The target was a chemokine interleukin-8-like domain-containing protein from Leptobrachium leishanense.

Target sequence: QVCEGINVGKISSCCTRVSANKIKETVVEFLIQKEDLPCVEAVIFITENGKIHCSRPNLPWVAHKMKEIM

Starting nanobody (VHH), numbered sequentially along the chain: QVQLQESGGGLVQAGGSLRLSCTASGRTSSLMTMGWFRQAPGKDREFVAAIRLIDGSTDNAGSVKGRFTISRDNAKNTVYLQMNSLKPEDTAVYYCAAAEGYVRNLAQFYAYWGQGTQVTVSS

Here is the predicted structure of the unmutated complex.
Amino acid sequence: QVCEGINVGKISSCCTRVSANKIKETVVEFLIQKEDLPCVEAVIFITENGKIHCSRPNLPWVAHKMKEIM
Amino acid sequence: QVQLQESGGGLVQAGGSLRLSCTASGRTSSLMTMGWFRQAPGKDREFVAAIRLIDGSTDNAGSVKGRFTISRDNAKNTVYLQMNSLKPEDTAVYYCAAAEGYVRNLAQFYAYWGQGTQVTVSS
């Protein structure tokens, strides 16, 4: 259920699982991933240091974070 | 599935202007960012400009800031790149790109790409 962010190289693949954990780093970009198995529905956050996090999309903190970036 | 179609490229003398257009078709409601990249012969593709479709915020590469303006017409699913004060170093194939997210200048975050339109600036 919970997973760590994926490596920079994993953006060329997809998120196959997501985490509910809040991201402590500053996030600057995001991508929306639709379900297309093995890729799962996710919000992909990119931190200012280039780290990529696969986040569960329907969480209040995720929605808030997207709005902050928007 | 999203398709992007560029238009407006061509030959222009230095100091001149061109306007590029990019129209998105298909499942366009999920797009949040559209932008332009360019690639000159023998060089890596470089970011030119991007616009967020919901709020209209933009980014421009430093090399084109003040000369190029990106804009949008959401009713037409179209973005424009107004290129003024063109220089020979602006010669390149210009690619339209789009993303389902709020992204900035890294090509790897743009999922959809057009076929490119040639811009040639003669001295």

All structures and effects described here came from computational prediction, not from measurement.

## Candidate 1: N105→H

The mutation N105→H, in the binder's CDR3 loop, made computed binding go down. Neither asparagine nor histidine held a steady contact with the target, so the contacts did not explain the loss. The starting design stayed in place.

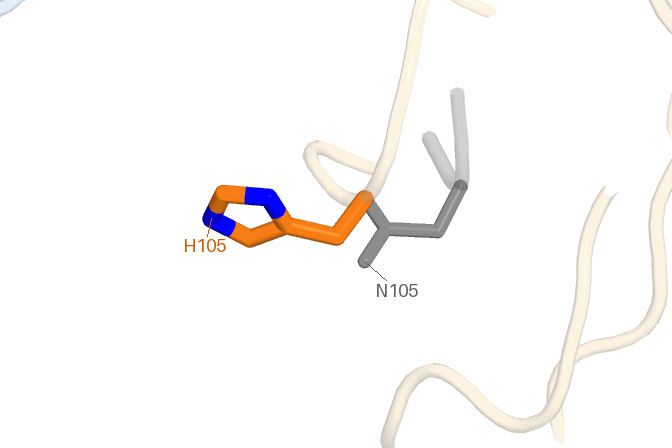
Binder mutation N105→H, with the old side chain in gray and the new one in orange; target residues, blue in other close-ups, were too distant to draw. These views use one predicted model apiece and draw its polar contacts as dashes; a bond that most other predictions lack is treated as absent in the text.

## Candidate 2: A99→L, E100→D, N105→G

Combining A99→L, E100→D and N105→G in CDR3 gave a large predicted loss. Of the original residues, only E100 had engaged the target, through a backbone-to-backbone hydrogen bond with target I32. The mutant could not be placed confidently on the target. Aspartate can make the same backbone bond, so a change in loop shape was a plausible cause, though no single mutation could be blamed.

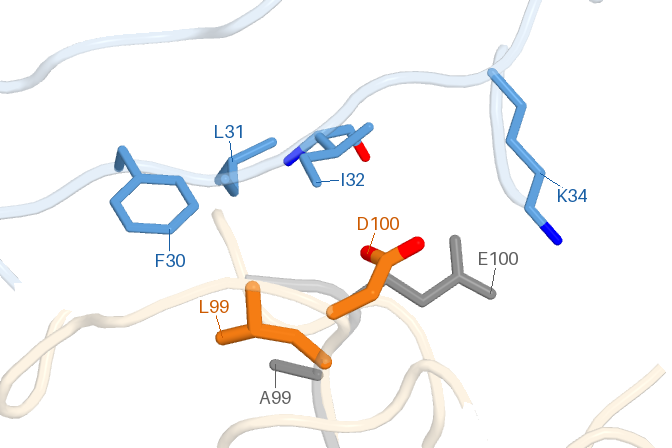
Binder mutations E100→D and A99→L, with target F30, L31, I32 and K34.

## Candidate 3: D55→R, V103→P

With D55→R in CDR2 and V103→P in CDR3, the nanobody was predicted to bind far worse. Binder D55 had only grazed target M70, while V103 had rested against target L31. Afterwards, no reliable binding arrangement emerged. Proline restricts the backbone and may have distorted CDR3, but the long, positive arginine could also have contributed.

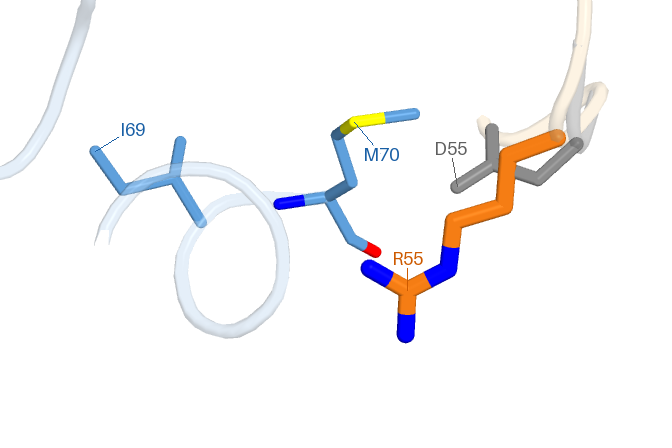
Binder mutation D55→R, laid onto the earlier design's pose, with target I69 and M70.

## Candidate 4: G101→Q, Y102→F

Computed binding dropped sharply with the CDR3 pair G101→Q and Y102→F. Binder G101 had lightly brushed target F30, L31 and I32. Binder Y102 had shared a backbone hydrogen bond with target F30 and lain against F30, I69 and M70. The mutant's placement was uncertain. Phenylalanine removes only a hydroxyl, so adding a side chain at 101 seemed the likelier problem, although the two were not separated here.

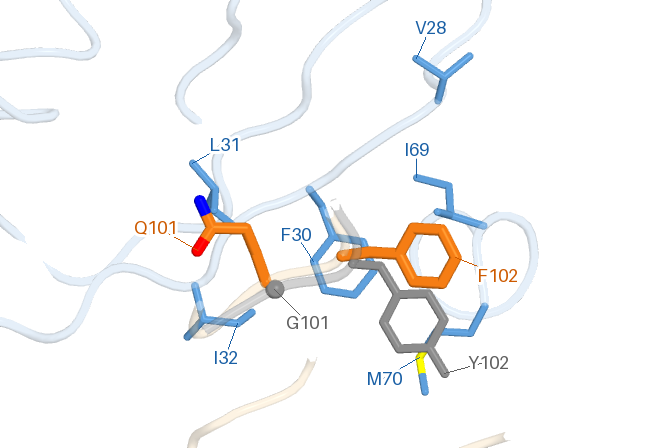
Binder mutations Y102→F and G101→Q, overlaid on the earlier pose, with target F30, L31, I32, I69 and M70.

## Candidate 5: E100→F, G101→F

The double mutation E100→F and G101→F was expected to hurt badly. It put two aromatic rings where the binder's backbone had run beside target F30 to I32, and no trustworthy complex was obtained. The added bulk may have prevented the close approach needed for the hydrogen bond between binder residue 100 and target I32.

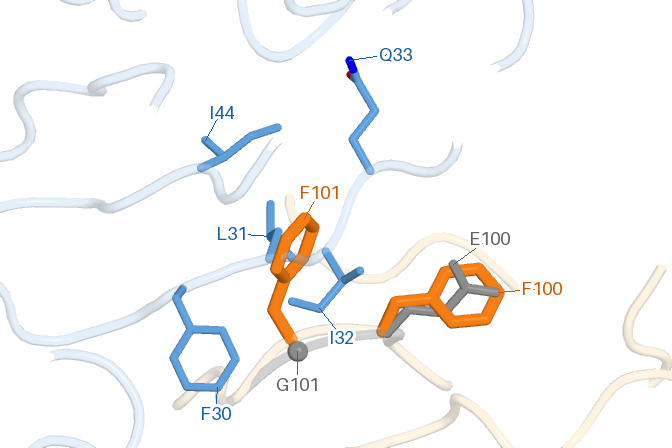
Binder mutations G101→F and E100→F, overlaid on the earlier pose, with target F30, L31, I32, Q33 and I44.

## Candidate 6: G101→F

On its own, G101→F produced a large predicted loss. The glycine's light contacts with the target strand gave way to a complex too uncertain to interpret. Glycine probably suited this position because it takes little room and allows unusual backbone angles, which also fitted candidates 4 and 5. The starting nanobody remained the best design so far.

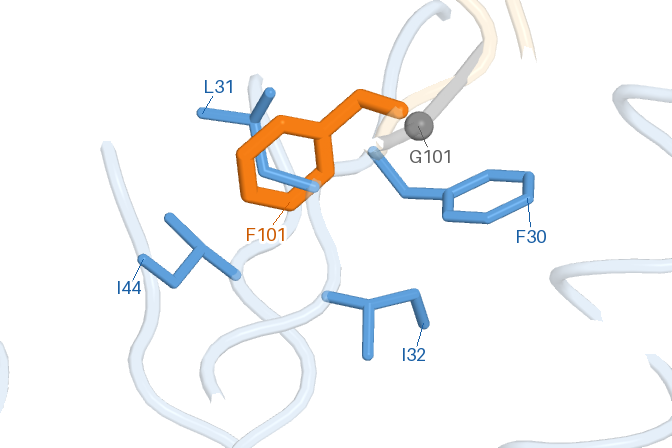
Binder mutation G101→F, overlaid on the earlier pose, with target F30, L31, I32 and I44.

## Candidate 7: D55→S

The CDR2 mutation D55→S made computed binding go up. Serine, like aspartate, only skimmed target M70, but binder M32 in CDR1 gained a contact with that methionine. A small, neutral residue may have sat more comfortably than a charged one near the end of the target chain. D55→S was carried forward.

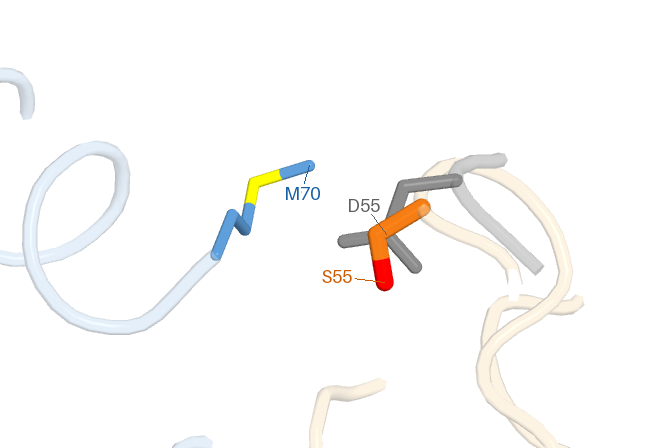
Binder mutation D55→S, with target M70.

## Candidate 8: R104→W

After R104→W in CDR3, the nanobody was predicted to bind much worse than the best design so far. The arginine had leaned on target E29 and hydrogen-bonded to it through the binder's backbone, whereas the tryptophan variant had no dependable placement. A flexible, positive side chain probably suited this acidic neighbour better than a broad, neutral ring.

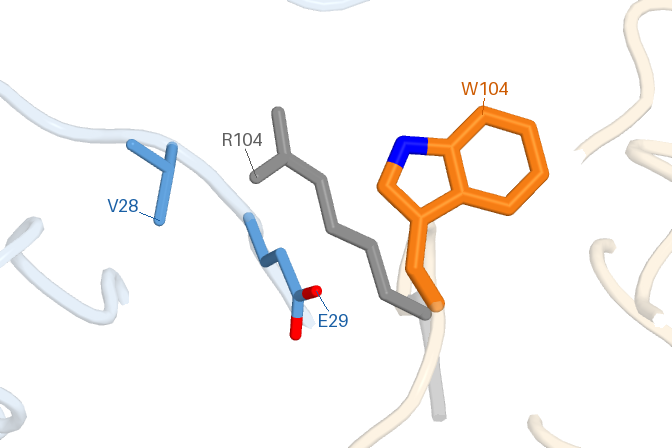
Binder mutation R104→W, with target V28 and E29.

## Candidate 9: Y102→I, V103→I, N105→H

Together, the CDR3 mutations Y102→I, V103→I and N105→H brought a predicted gain. Binder I102 preserved the backbone bond to target F30 and the contacts with F30, I69 and M70, so these did not require an aromatic ring. Binder I103, one carbon larger than valine, reached target E29 as well as L31, and H105 just brushed E29.

Elsewhere, binder R52 gained a hydrogen bond to the backbone of target I69, and binder R104 formed a salt bridge with target E29. Contacts from binder M32 to target M70 and from binder F109 to target E29 were lost. The loops may have settled into a closer fit, but no mutation could take sole credit, and N105→H alone had been unfavourable in the starting design. All three were kept.

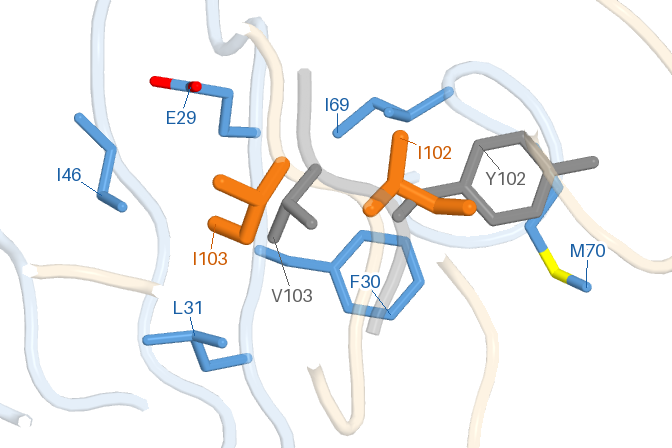
Binder mutations Y102→I and V103→I, with target E29, F30, L31, I46, I69 and M70.

## Candidate 10: I54→S

Computed binding was essentially unchanged by I54→S in CDR2. Both residues made only glancing contact with target M70, suggesting that isoleucine's hydrophobic bulk had contributed little there. The mutation was not kept.

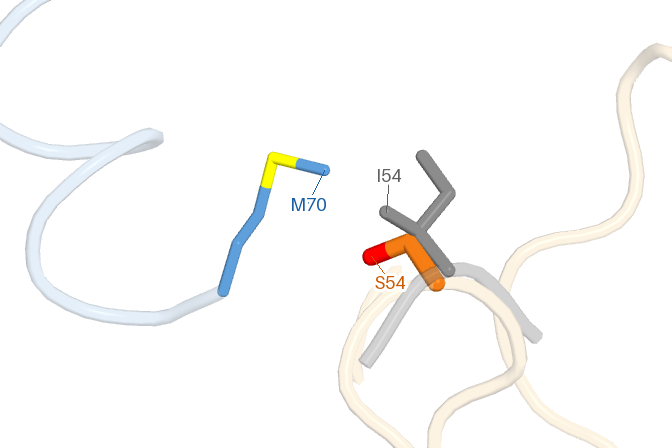
Binder mutation I54→S, with target M70.

## Candidate 11: F109→R

The CDR3 mutation F109→R sent computed binding steeply down. In the best design so far, the phenylalanine covered target L31, I46 and I52. With arginine, the binder could not be positioned with confidence. This all-hydrocarbon patch offered no partner for a charge, so burying arginine against it was probably costly.

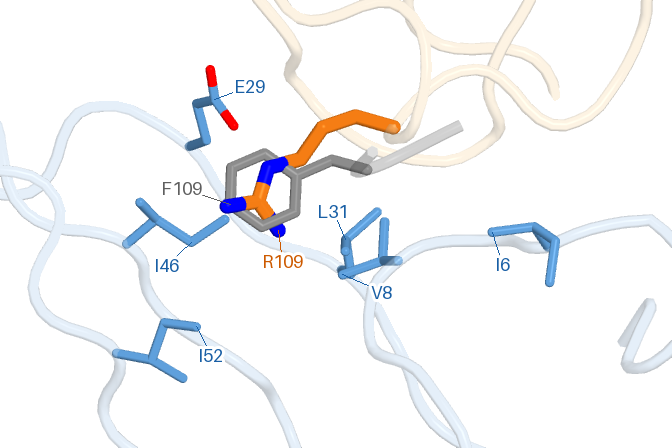
Binder mutation F109→R, with target I6, V8, E29, L31, I46 and I52.

## Candidate 12: Q108→T, A111→L

Pairing Q108→T with A111→L in CDR3 was expected to hurt. Neither original residue had touched the target consistently. Binder T108 picked up a contact with target N7, L111 made no lasting contact, and binder I103 lost its contact with target E29. That exchange may have been a poor one, though the responsible mutation was unclear. Both were dropped.

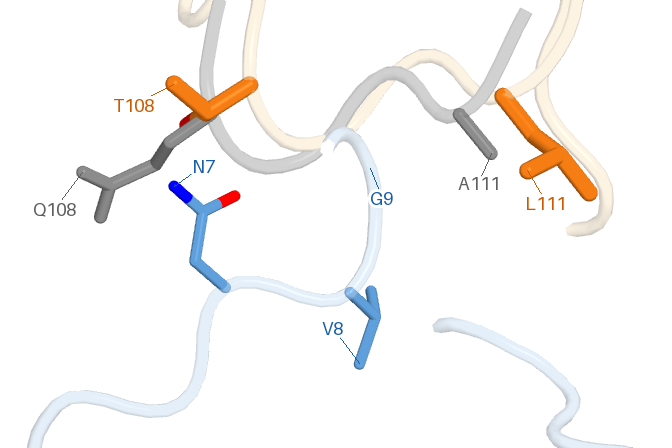
Binder mutations Q108→T and A111→L, with target N7, V8 and G9.

## Candidate 13: I54→T, F109→W

With I54→T in CDR2 and F109→W in CDR3, the nanobody was predicted to bind better. Where isoleucine had hardly reached target M70, binder T54 sat against it and hydrogen-bonded to its backbone. Binder S55 gained a hydrogen bond to the M70 backbone too. Binder W109 covered target L31, I46 and I52, as phenylalanine had. The gain could have come from the new polar anchoring, the larger ring or both, and both mutations were carried forward.

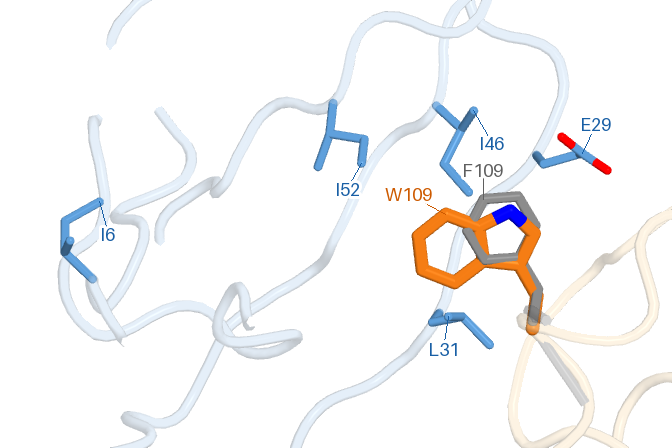
Binder mutation F109→W, with target I6, E29, L31, I46 and I52.

## Candidate 14: I102→Y, H105→G, W109→F

A large predicted loss followed the CDR3 mutations I102→Y, H105→G and W109→F. Binder positions 102 and 109 kept their target partners, and position 105 lost only a faint touch on target E29. The clearer changes lay in CDR2: R52 lost its hydrogen bond to target I69, and T54 lost both its bond to and its close contact with target M70. Changes in CDR3 apparently affected how CDR2 met the target, perhaps through the bulkier tyrosine, although this was not isolated. None was retained.

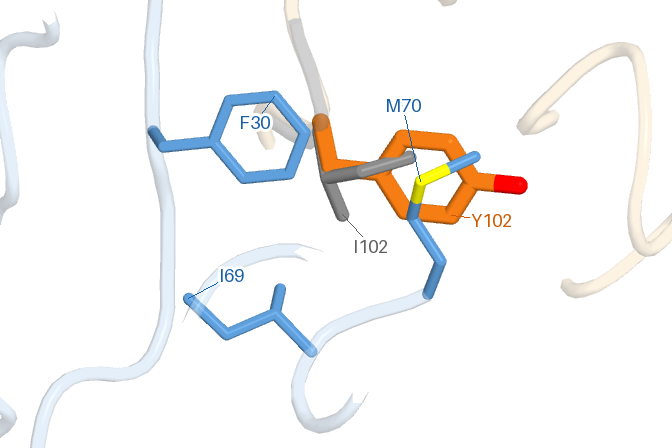
Binder mutation I102→Y, with target F30, I69 and M70.

## Candidate 15: I103→H

The single CDR3 mutation I103→H was expected to hurt severely. Isoleucine had nestled against target E29 and L31, while the histidine variant yielded no credible complex. A flat, polar ring was probably a poor replacement for an aliphatic side chain beside the target's leucine.

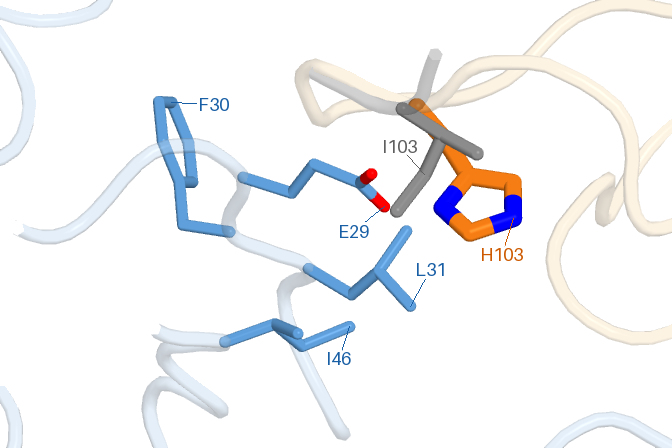
Binder mutation I103→H, with target E29, F30, L31 and I46.

## Candidate 16: I103→L

Computed binding went down with I103→L. Leucine touched target E29 and L31 just as isoleucine had, so the contacts did not account for the difference. Isoleucine and valine branch next to the backbone and favour an extended conformation, which may have helped this stretch lie along the target strand. Isoleucine stayed.

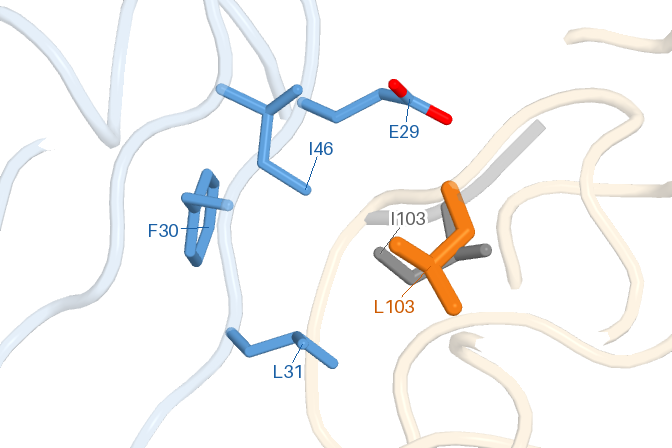
Binder mutation I103→L, with target E29, F30, L31 and I46.

## The resulting design and the target's preferences

Candidate 13 was the best design overall and was predicted to bind far better than the starting nanobody, with a confidently modelled interface. It carried I54→T, D55→S, Y102→I, V103→I, N105→H and F109→W.

Final sequence: QVQLQESGGGLVQAGGSLRLSCTASGRTSSLMTMGWFRQAPGKDREFVAAIRLTSGSTDNAGSVKGRFTISRDNAKNTVYLQMNSLKPEDTAVYYCAAAEGIIRHLAQWYAYWGQGTQVTVSS

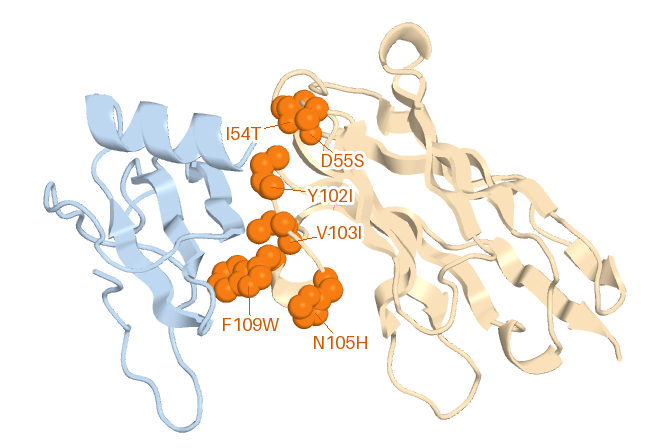
The whole final complex, with the target in pale blue, the binder in pale orange and the side chains that differ from the start as orange spheres.

The predictions favoured a CDR3 lying along the target strand from V28 to I32, with backbone hydrogen bonds from binder E100 to target I32 and from binder I102 to target F30. The preferred binder residues were glycine at 101, a branched hydrophobic residue at 102 against target F30, I69 and M70, isoleucine at 103 against target E29 and L31, and arginine at 104 to pair with target E29. A large aromatic residue at binder 109 suited the target's L31, I46 and I52 patch, while binder M32 added contact with target F30.

In CDR2, the predictions favoured hydrogen bonds to the backbone of target I69 and M70, supplied by binder R52 and the small hydroxyl-bearing T54 and S55. Only D55→S produced a predicted gain by itself; the other retained mutations were supported as groups.

The predictions argued against bulk at binder 101, histidine or leucine at 103, tryptophan at 104 and a positive charge at 109. Proline at 103, arginine at 55, glycine at 105 and replacements of E100 were also suspect, though each was tried only alongside other mutations.